# Substitutions in a minibinder against ModA

The target is molybdenum transport protein ModA related protein (ModA) from Sulfolobales.

Target sequence: MRFRFKIWIEAEDGKPLIGKGGVKLLRAIEETGSLSSASKSLGVSYKFAWEYVKRINEILSDSVEMRKGGKNAGGSKVNEKLDKLLNIYEEAQKEISEILEKYNKKINEVLNQEGEKA

Starting binder: MKVLSKEGKELDVKISLALDDKNKAYLEVTATDENGKESKVVIPLPGGDSREQLEELERNRSFLKKEMMKELNISESGFEKVFEEIEDLVDI

A model of the two together, with the target as the first chain:
Amino acid sequence: MRFRFKIWIEAEDGKPLIGKGGVKLLRAIEETGSLSSASKSLGVSYKFAWEYVKRINEILSDSVEMRKGGKNAGGSKVNEKLDKLLNIYEEAQKEISEILEKYNKKINEVLNQEGEKA
Amino acid sequence: MKVLSKEGKELDVKISLALDDKNKAYLEVTATDENGKESKVVIPLPGGDSREQLEELERNRSFLKKEMMKELNISESGFEKVFEEIEDLVDI
Repeated sequence: MRFRFKIWIEAEDGKPLIGKGGVKLLRAIEETGSLSSASKSLGVSYKFAWEYVKRINEILSDSVEMRKGGKNAGGSKVNEKLDKLLNIYEEAQKEISEILEKYNKKINEVLNQEGEKA
Repeated sequence: MKVLSKEGKELDVKISLALDDKNKAYLEVTATDENGKESKVVIPLPGGDSREQLEELERNRSFLKKEMMKELNISESGFEKVFEEIEDLVDI
């Protein structure tokens, strides 16, 4: 028995922009230098990934460079601003997890107190 | 990913998220047994954002559990693992 949670960053229109799956995709683009390789590694179609990156670039102006010809260009990148947003998401995820670990321990103490009073 | 069948045998499950020719999102879940036999379930996702899609998946969890266990021959614990991965993938 444990807590679970989900977090995401919303755009100004109130719609989701960056959730857990988005972070994974954007990090994979950064690591591989290729939208095609990133989408393949995650089990997401190229068209789906392209539409997501298009939305990111519409809201965060040119934050993901897409190059014809793939990773050999050395320019398929997440820009510094978007990288900072991903870091913020990852830090928030870590800190919330650490807080919930404290409360998971309290849940386990309740369950174990009944066992100890046998 | 690896999960157990209803008989306790290992199945290899692959989850794919894609767009159809009308730009509608869908999931394709394929289970492959040790003999290479494939079974597949296609799950259309509603229009709208990932939040709406996640809510629809949770609303239909019981139906999807029955459908996937029947069609893919996965165990209940196998479904739990697959459904968690589906939610992570859709949470874009």

All structures and binding effects described here are computed predictions, not measurements.

## L17->Q + D49->E

The binder's strand residue L17 pairs its backbone with target G43 and S45 and leans on F48, while its loop residue D49 touches target P16. Our reading of L17->Q + D49->E: probably a far worse binder.

No reliable pose emerges. A polar glutamine may suit the F48 ring poorly, but neither substitution is tested alone. The starting binder remains the parent sequence, the best so far and the basis of the next candidate.

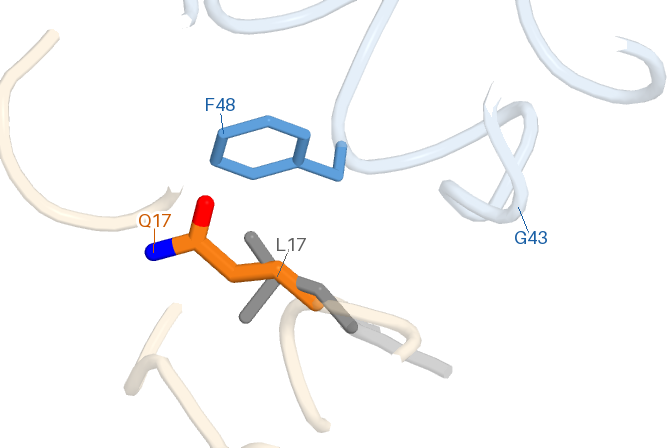
L17->Q near target G43 and F48, with the old side chain gray, the new one orange and the target blue. Dashes in these pictures mark polar contacts in a single prediction; the discussion ignores those that don't recur across predictions.

## D91->N + I92->H

At the binder's tail, D91 makes backbone hydrogen bonds with target K20 and G21, and I92 lies against target G22, F48 and Y52. With D91->N + I92->H, the complex is predicted to hold about as well as before.

N91 adds a hydrogen bond to the target's I7 backbone, and binder R51 and E87 gain salt bridges. H92 keeps the aromatic contacts but no longer packs against target G22. Gains and losses may cancel, and the pair is not kept.

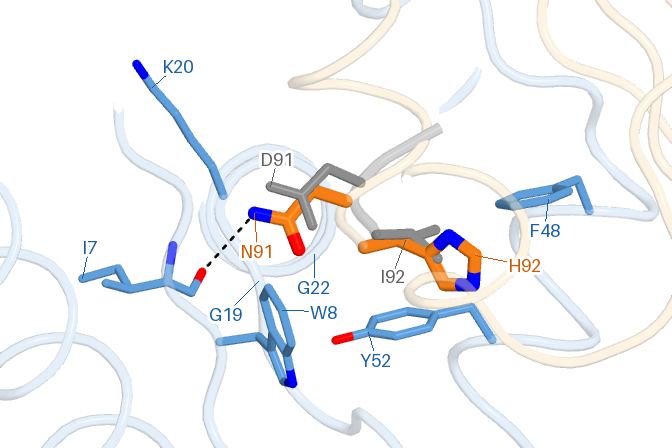
D91->N + I92->H among target I7, G19, G22, F48 and Y52.

## M69->S

M69, in the binder's first helix, has no persistent target contact. Introduce M69->S and what you get is no real shift in predicted binding. Serine makes no lasting contact either, which probably explains the indifference. The parent sequence stays.

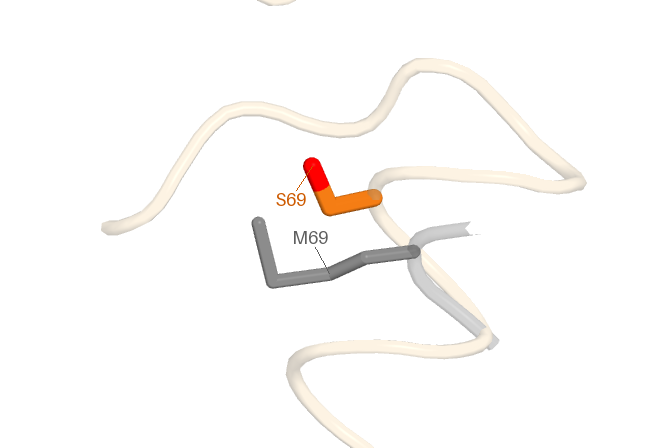
M69->S, with no target residue close enough to draw.

## D91->N

This candidate changes only binder D91, the backbone partner of target K20 and G21. Think of D91->N as a large upgrade to predicted binding, and the new parent sequence.

N91 keeps those bonds, rests on target G19 and hydrogen bonds to the I7 backbone. Binder R51 also gains a salt bridge to target E10. The amide can donate a hydrogen bond where aspartate cannot, which is the likely advantage. By comparison, I92->H appears to cancel this benefit in the earlier pair.

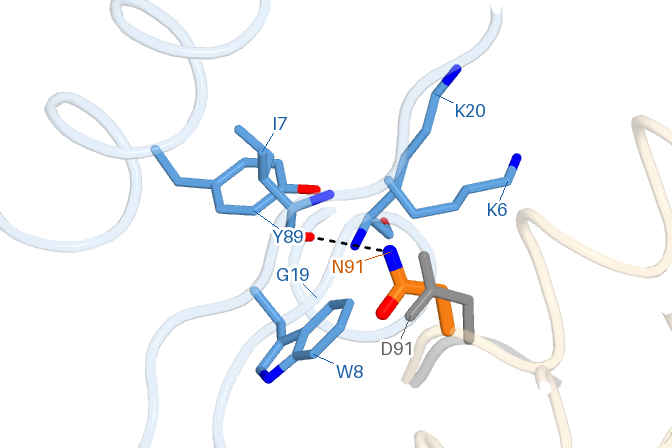
D91->N beside target K6, I7, G19 and K20.

## P44->N + I92->M

Binder P44 is a strand residue without a stable target contact, while I92 sits against target G21, G22, F48 and Y52. Built from the parent sequence, the P44->N + I92->M candidate is predicted to be the stronger binder, and both substitutions carry forward.

M92 preserves the isoleucine's contacts and also reaches target L25, whereas N44 stays out of contact. The longer, flexible methionine may fill this hydrophobic site better, though an effect of N44 on the fold cannot be excluded.

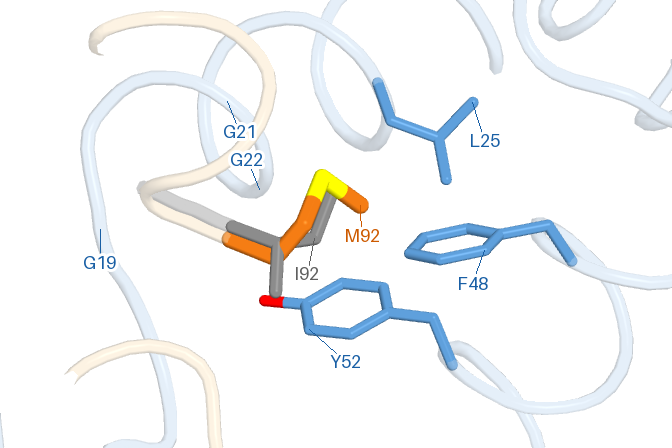
I92->M among target G21, G22, L25, F48 and Y52.

## L17->Y + D49->Y

Tyrosines replace binder L17, which lies on target F48, and binder D49, which lies on target P16. The note on L17->Y + D49->Y: probably a worse binder, so it is dropped.

Y17 retains the backbone pairing and adds target V44, and Y49 spreads onto target K15 and R55. These added contacts do not explain the decline.

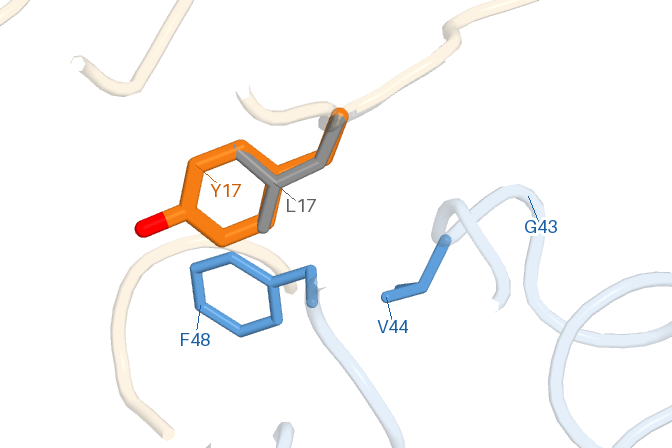
L17->Y beside target G43, V44 and F48.

## M92->L

Binder M92 spans the target site from G21 and G22 to L25, F48 and Y52. Owing to M92->L, the modelled complex weakens.

Leucine loses target L25, along with the packing and backbone bond at G22, although binder D88 gains a salt bridge to target K24. Hydrophobicity alone seems insufficient, and the reach of an unbranched chain probably matters. Methionine stays.

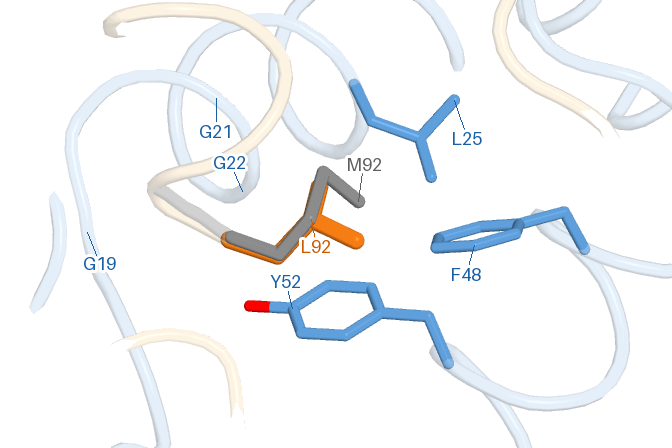
M92->L among target G22, L25, F48 and Y52.

## S50->K + R61->Y

In the binder's first helix, S50 grazes target P16, and R61 sits near the like charge of target R4. Introduce S50->K + R61->Y and you get a decline in predicted binding.

K50 settles against target P16, and Y61 has no lasting contact. Target K6 trades its salt bridge with binder D88 for one with E87. Removing a repulsion ought to help, so the contacts offer no clear cause. Neither substitution is kept.

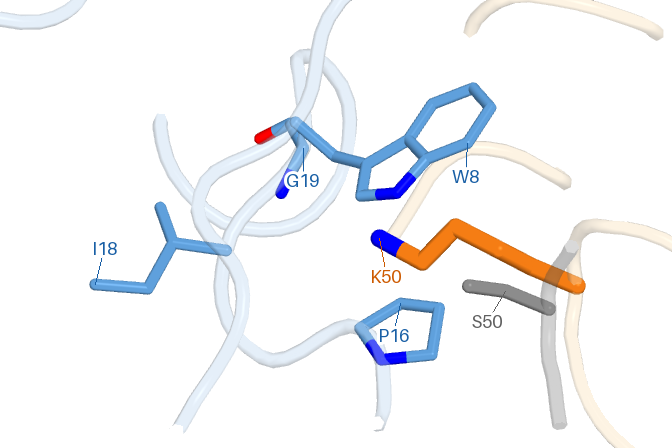
S50->K near target W8, P16, I18 and G19.

## E84->K

E84, in the binder's second helix, forms a salt bridge with target R2. Think of E84->K as a severe downgrade to expected binding.

The candidate cannot be placed confidently and is dropped. The likely trouble is a positive charge facing the target's basic R2, R4 and K6.

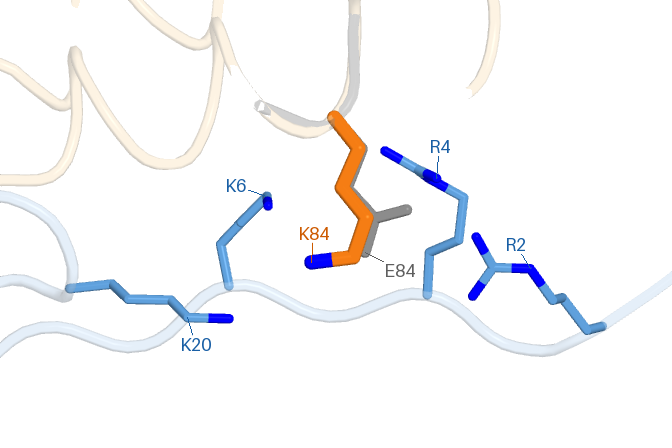
E84->K laid onto the parent sequence's pose, near target R2, R4, K6 and K20.

## I15->L + A25->L

Binder strand residues I15 and A25 only brush target G43 and F48, respectively. Made from the parent sequence, the I15->L + A25->L candidate is computed to be neither clearly stronger nor weaker.

L15 remains marginal, L25 now meets target F48, and binder L17 picks up target V44. The extra packing apparently adds little, and the pair is left behind.

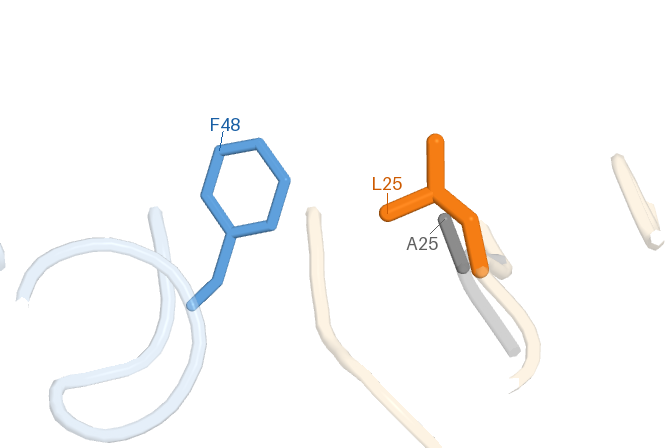
A25->L beside target F48.

## E84->D + L89->A

Binder E84 pairs with target R2, and binder L89 rests on target V44. The verdict on E84->D + L89->A: probably a neutral change, and not carried forward.

D84 switches to target K6, with a salt bridge and a backbone hydrogen bond, while A89 merely skims target G21. Set beside the lysine result, this suggests that charge at 84 matters more than the exact partner.

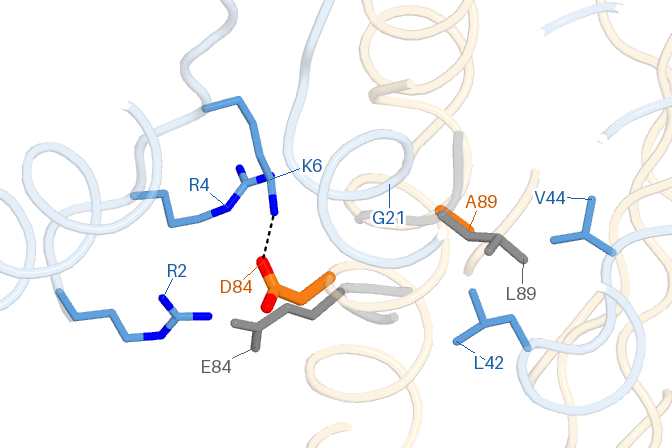
E84->D + L89->A near target R2, K6, G21 and V44.

## E87->W

Binder E87 makes a salt bridge with target R4 and lies along K6. Owing to E87->W, the predicted complex weakens sharply.

Tryptophan still touches target K6 but loses the R4 bridge. Bulk seems a poor replacement for charge on this basic surface, and glutamate stays.

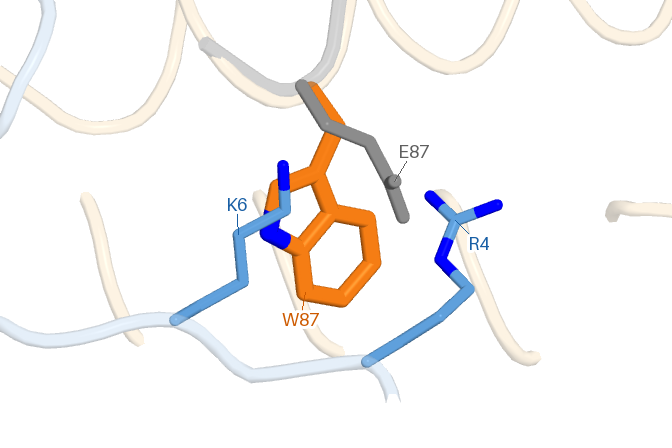
E87->W beside target R4 and K6.

## D88->E

Binder D88 forms salt bridges with target K6 and K20 and a backbone bond with G21. Introduce D88->E and there is essentially no shift in computed binding.

The longer acid keeps target K20 and G21 and exchanges K6 for K24, while binder E87 and L54 pick up contacts with target K6. The nearby lysines seem to accommodate either length. The parent sequence is unchanged.

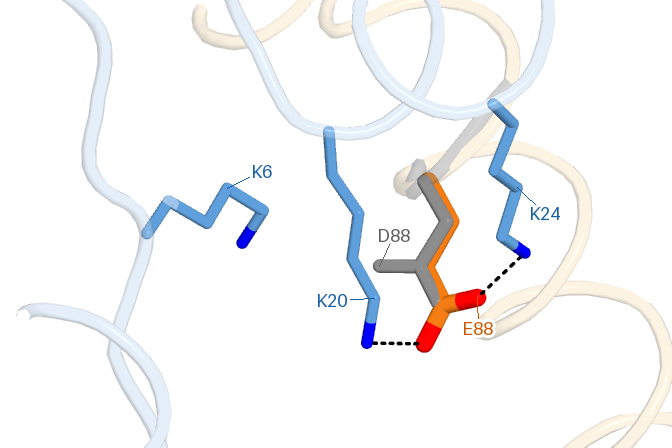
D88->E among target K6, K20 and K24.

## N91->Y

Binder N91 hydrogen bonds to the target's I7 backbone and touches G19. Think of N91->Y as a large downgrade to predicted binding.

Tyrosine keeps the backbone bonds to target K20 and G21 and leans on K6, but gives up I7 and G19. Since aspartate also fares much worse, the small amide's hydrogen bond looks important. Asparagine is retained.

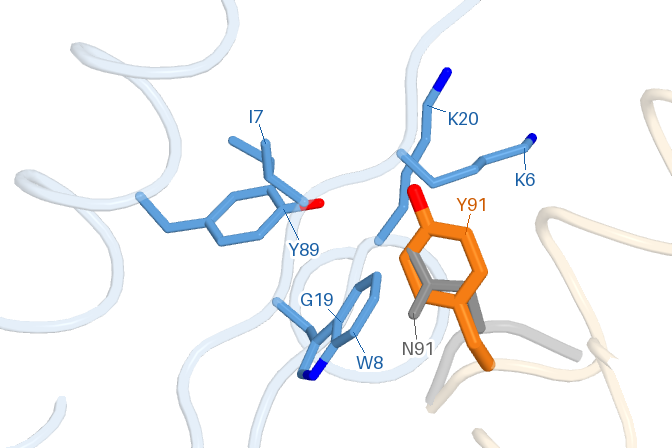
N91->Y near target K6, I7, G19 and K20.

## M92->H

Here histidine replaces binder M92, which reaches target G22 and L25 beside F48 and Y52. Derived from the parent sequence, the M92->H candidate is modelled as the weaker binder and is set aside.

Histidine holds the target's aromatic rings but loses G21, G22 and L25, and binder R51 comes off target P16. As with leucine, incomplete filling of the site is a plausible cause.

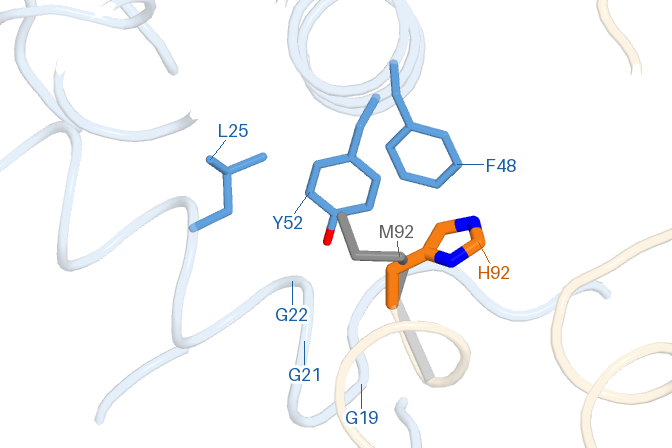
M92->H among target G21, G22, L25, F48 and Y52.

## R51->M

Binder R51 lies across target W8 and P16, with a salt bridge to E10 and a hydrogen bond to the G14 backbone. Our reading of R51->M: probably a neutral change, so arginine stays.

Methionine keeps only the packing, and binder E87 gains a bridge to target K6. The arginine's polar contacts appear dispensable.

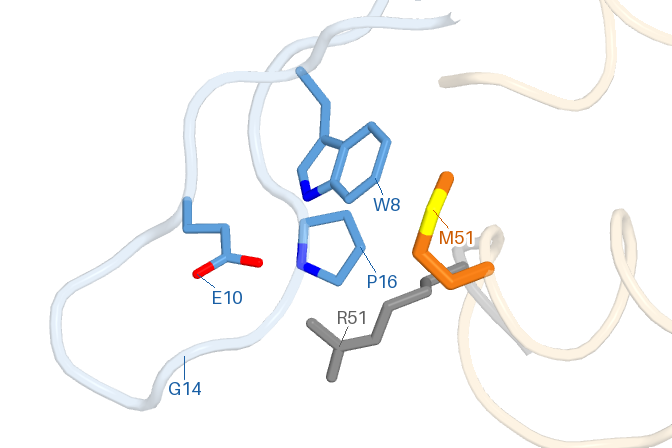
R51->M beside target W8, E10, G14 and P16.

## D88->H

Binder D88 offers its carboxylate to target K6 and K20. Owing to D88->H, the complex is expected to weaken greatly, and the candidate is dropped.

There is no trustworthy pose to inspect. Because glutamate is tolerated here, loss of the negative charge is the likeliest reason.

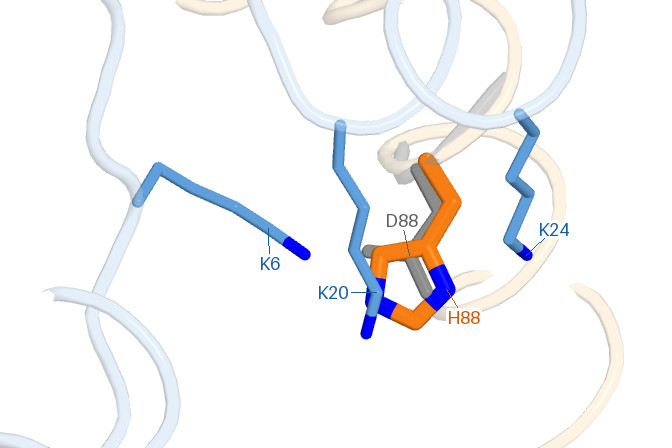
D88->H laid onto the parent sequence's pose, near target K6, K20 and K24.

## S16->L

S16, on the binder strand that pairs with the target, makes only glancing contact with target G43. Introduce S16->L and what you get is an improvement in predicted binding, making this the parent sequence.

Leucine nestles against target V44 and S45. Binder D20 gains a backbone hydrogen bond to target K47, and binder E87 a salt bridge to target K6. The added nonpolar surface probably steadies the neighbouring backbone pairing.

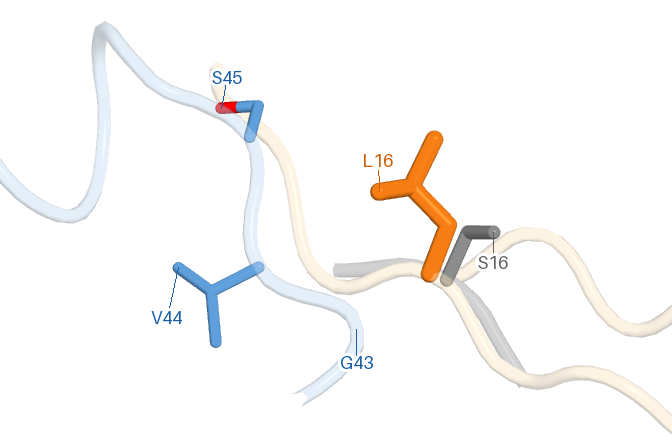
S16->L beside target G43, V44 and S45.

## R51->K

Lysine replaces binder R51, which covers target W8 and P16 and bonds to E10 and G14. Think of R51->K as a neutral substitution for predicted binding, and one that is not adopted.

Despite its charge, lysine keeps only the contacts with target W8 and P16. Like methionine, it points to packing as this position's main job.

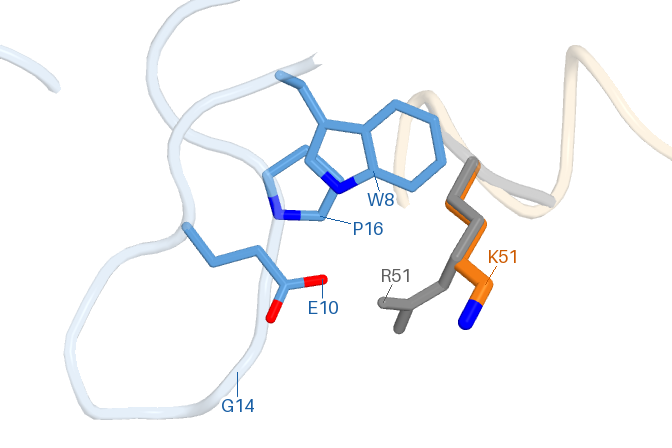
R51->K beside target W8, E10, G14 and P16.

## S16->L + P44->N + D91->N + I92->M

The best design overall carries these substitutions. It has a confidently modelled interface and is predicted to bind far better than the start.

Final sequence: MKVLSKEGKELDVKILLALDDKNKAYLEVTATDENGKESKVVINLPGGDSREQLEELERNRSFLKKEMMKELNISESGFEKVFEEIEDLVNM

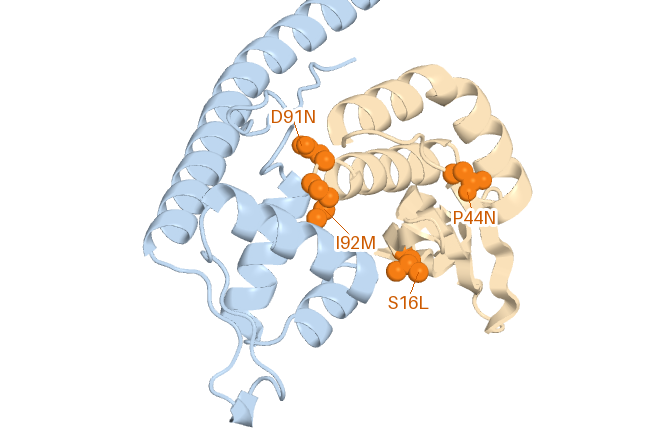
The whole final complex, with the target pale blue, the binder pale orange and side chains that differ from the start as orange spheres.

## What ModA wants from a binder

The predictions favor a binder tail whose backbone bonds to target G19 through G22. Binder position 91 does best with asparagine, which reaches the target's I7 backbone, and much worse with aspartate or tyrosine. At 92, methionine extends to target L25 beside F48 and Y52, and is preferred over leucine or histidine.

They also favor acids at binder 84, 87 and 88, facing target R2, R4, K6 and K20. Acid length seems negotiable at 84 and 88, but every non-acidic replacement tried at these positions carries a large predicted cost.

Along the binder strand, the models prefer leucine at 16 against target V44 and S45. L17 is best left on target F48, although its replacements are tested only alongside changes at binder D49. Binder position 51 accepts arginine, lysine or methionine, so a long side chain across target W8 and P16 appears to be enough.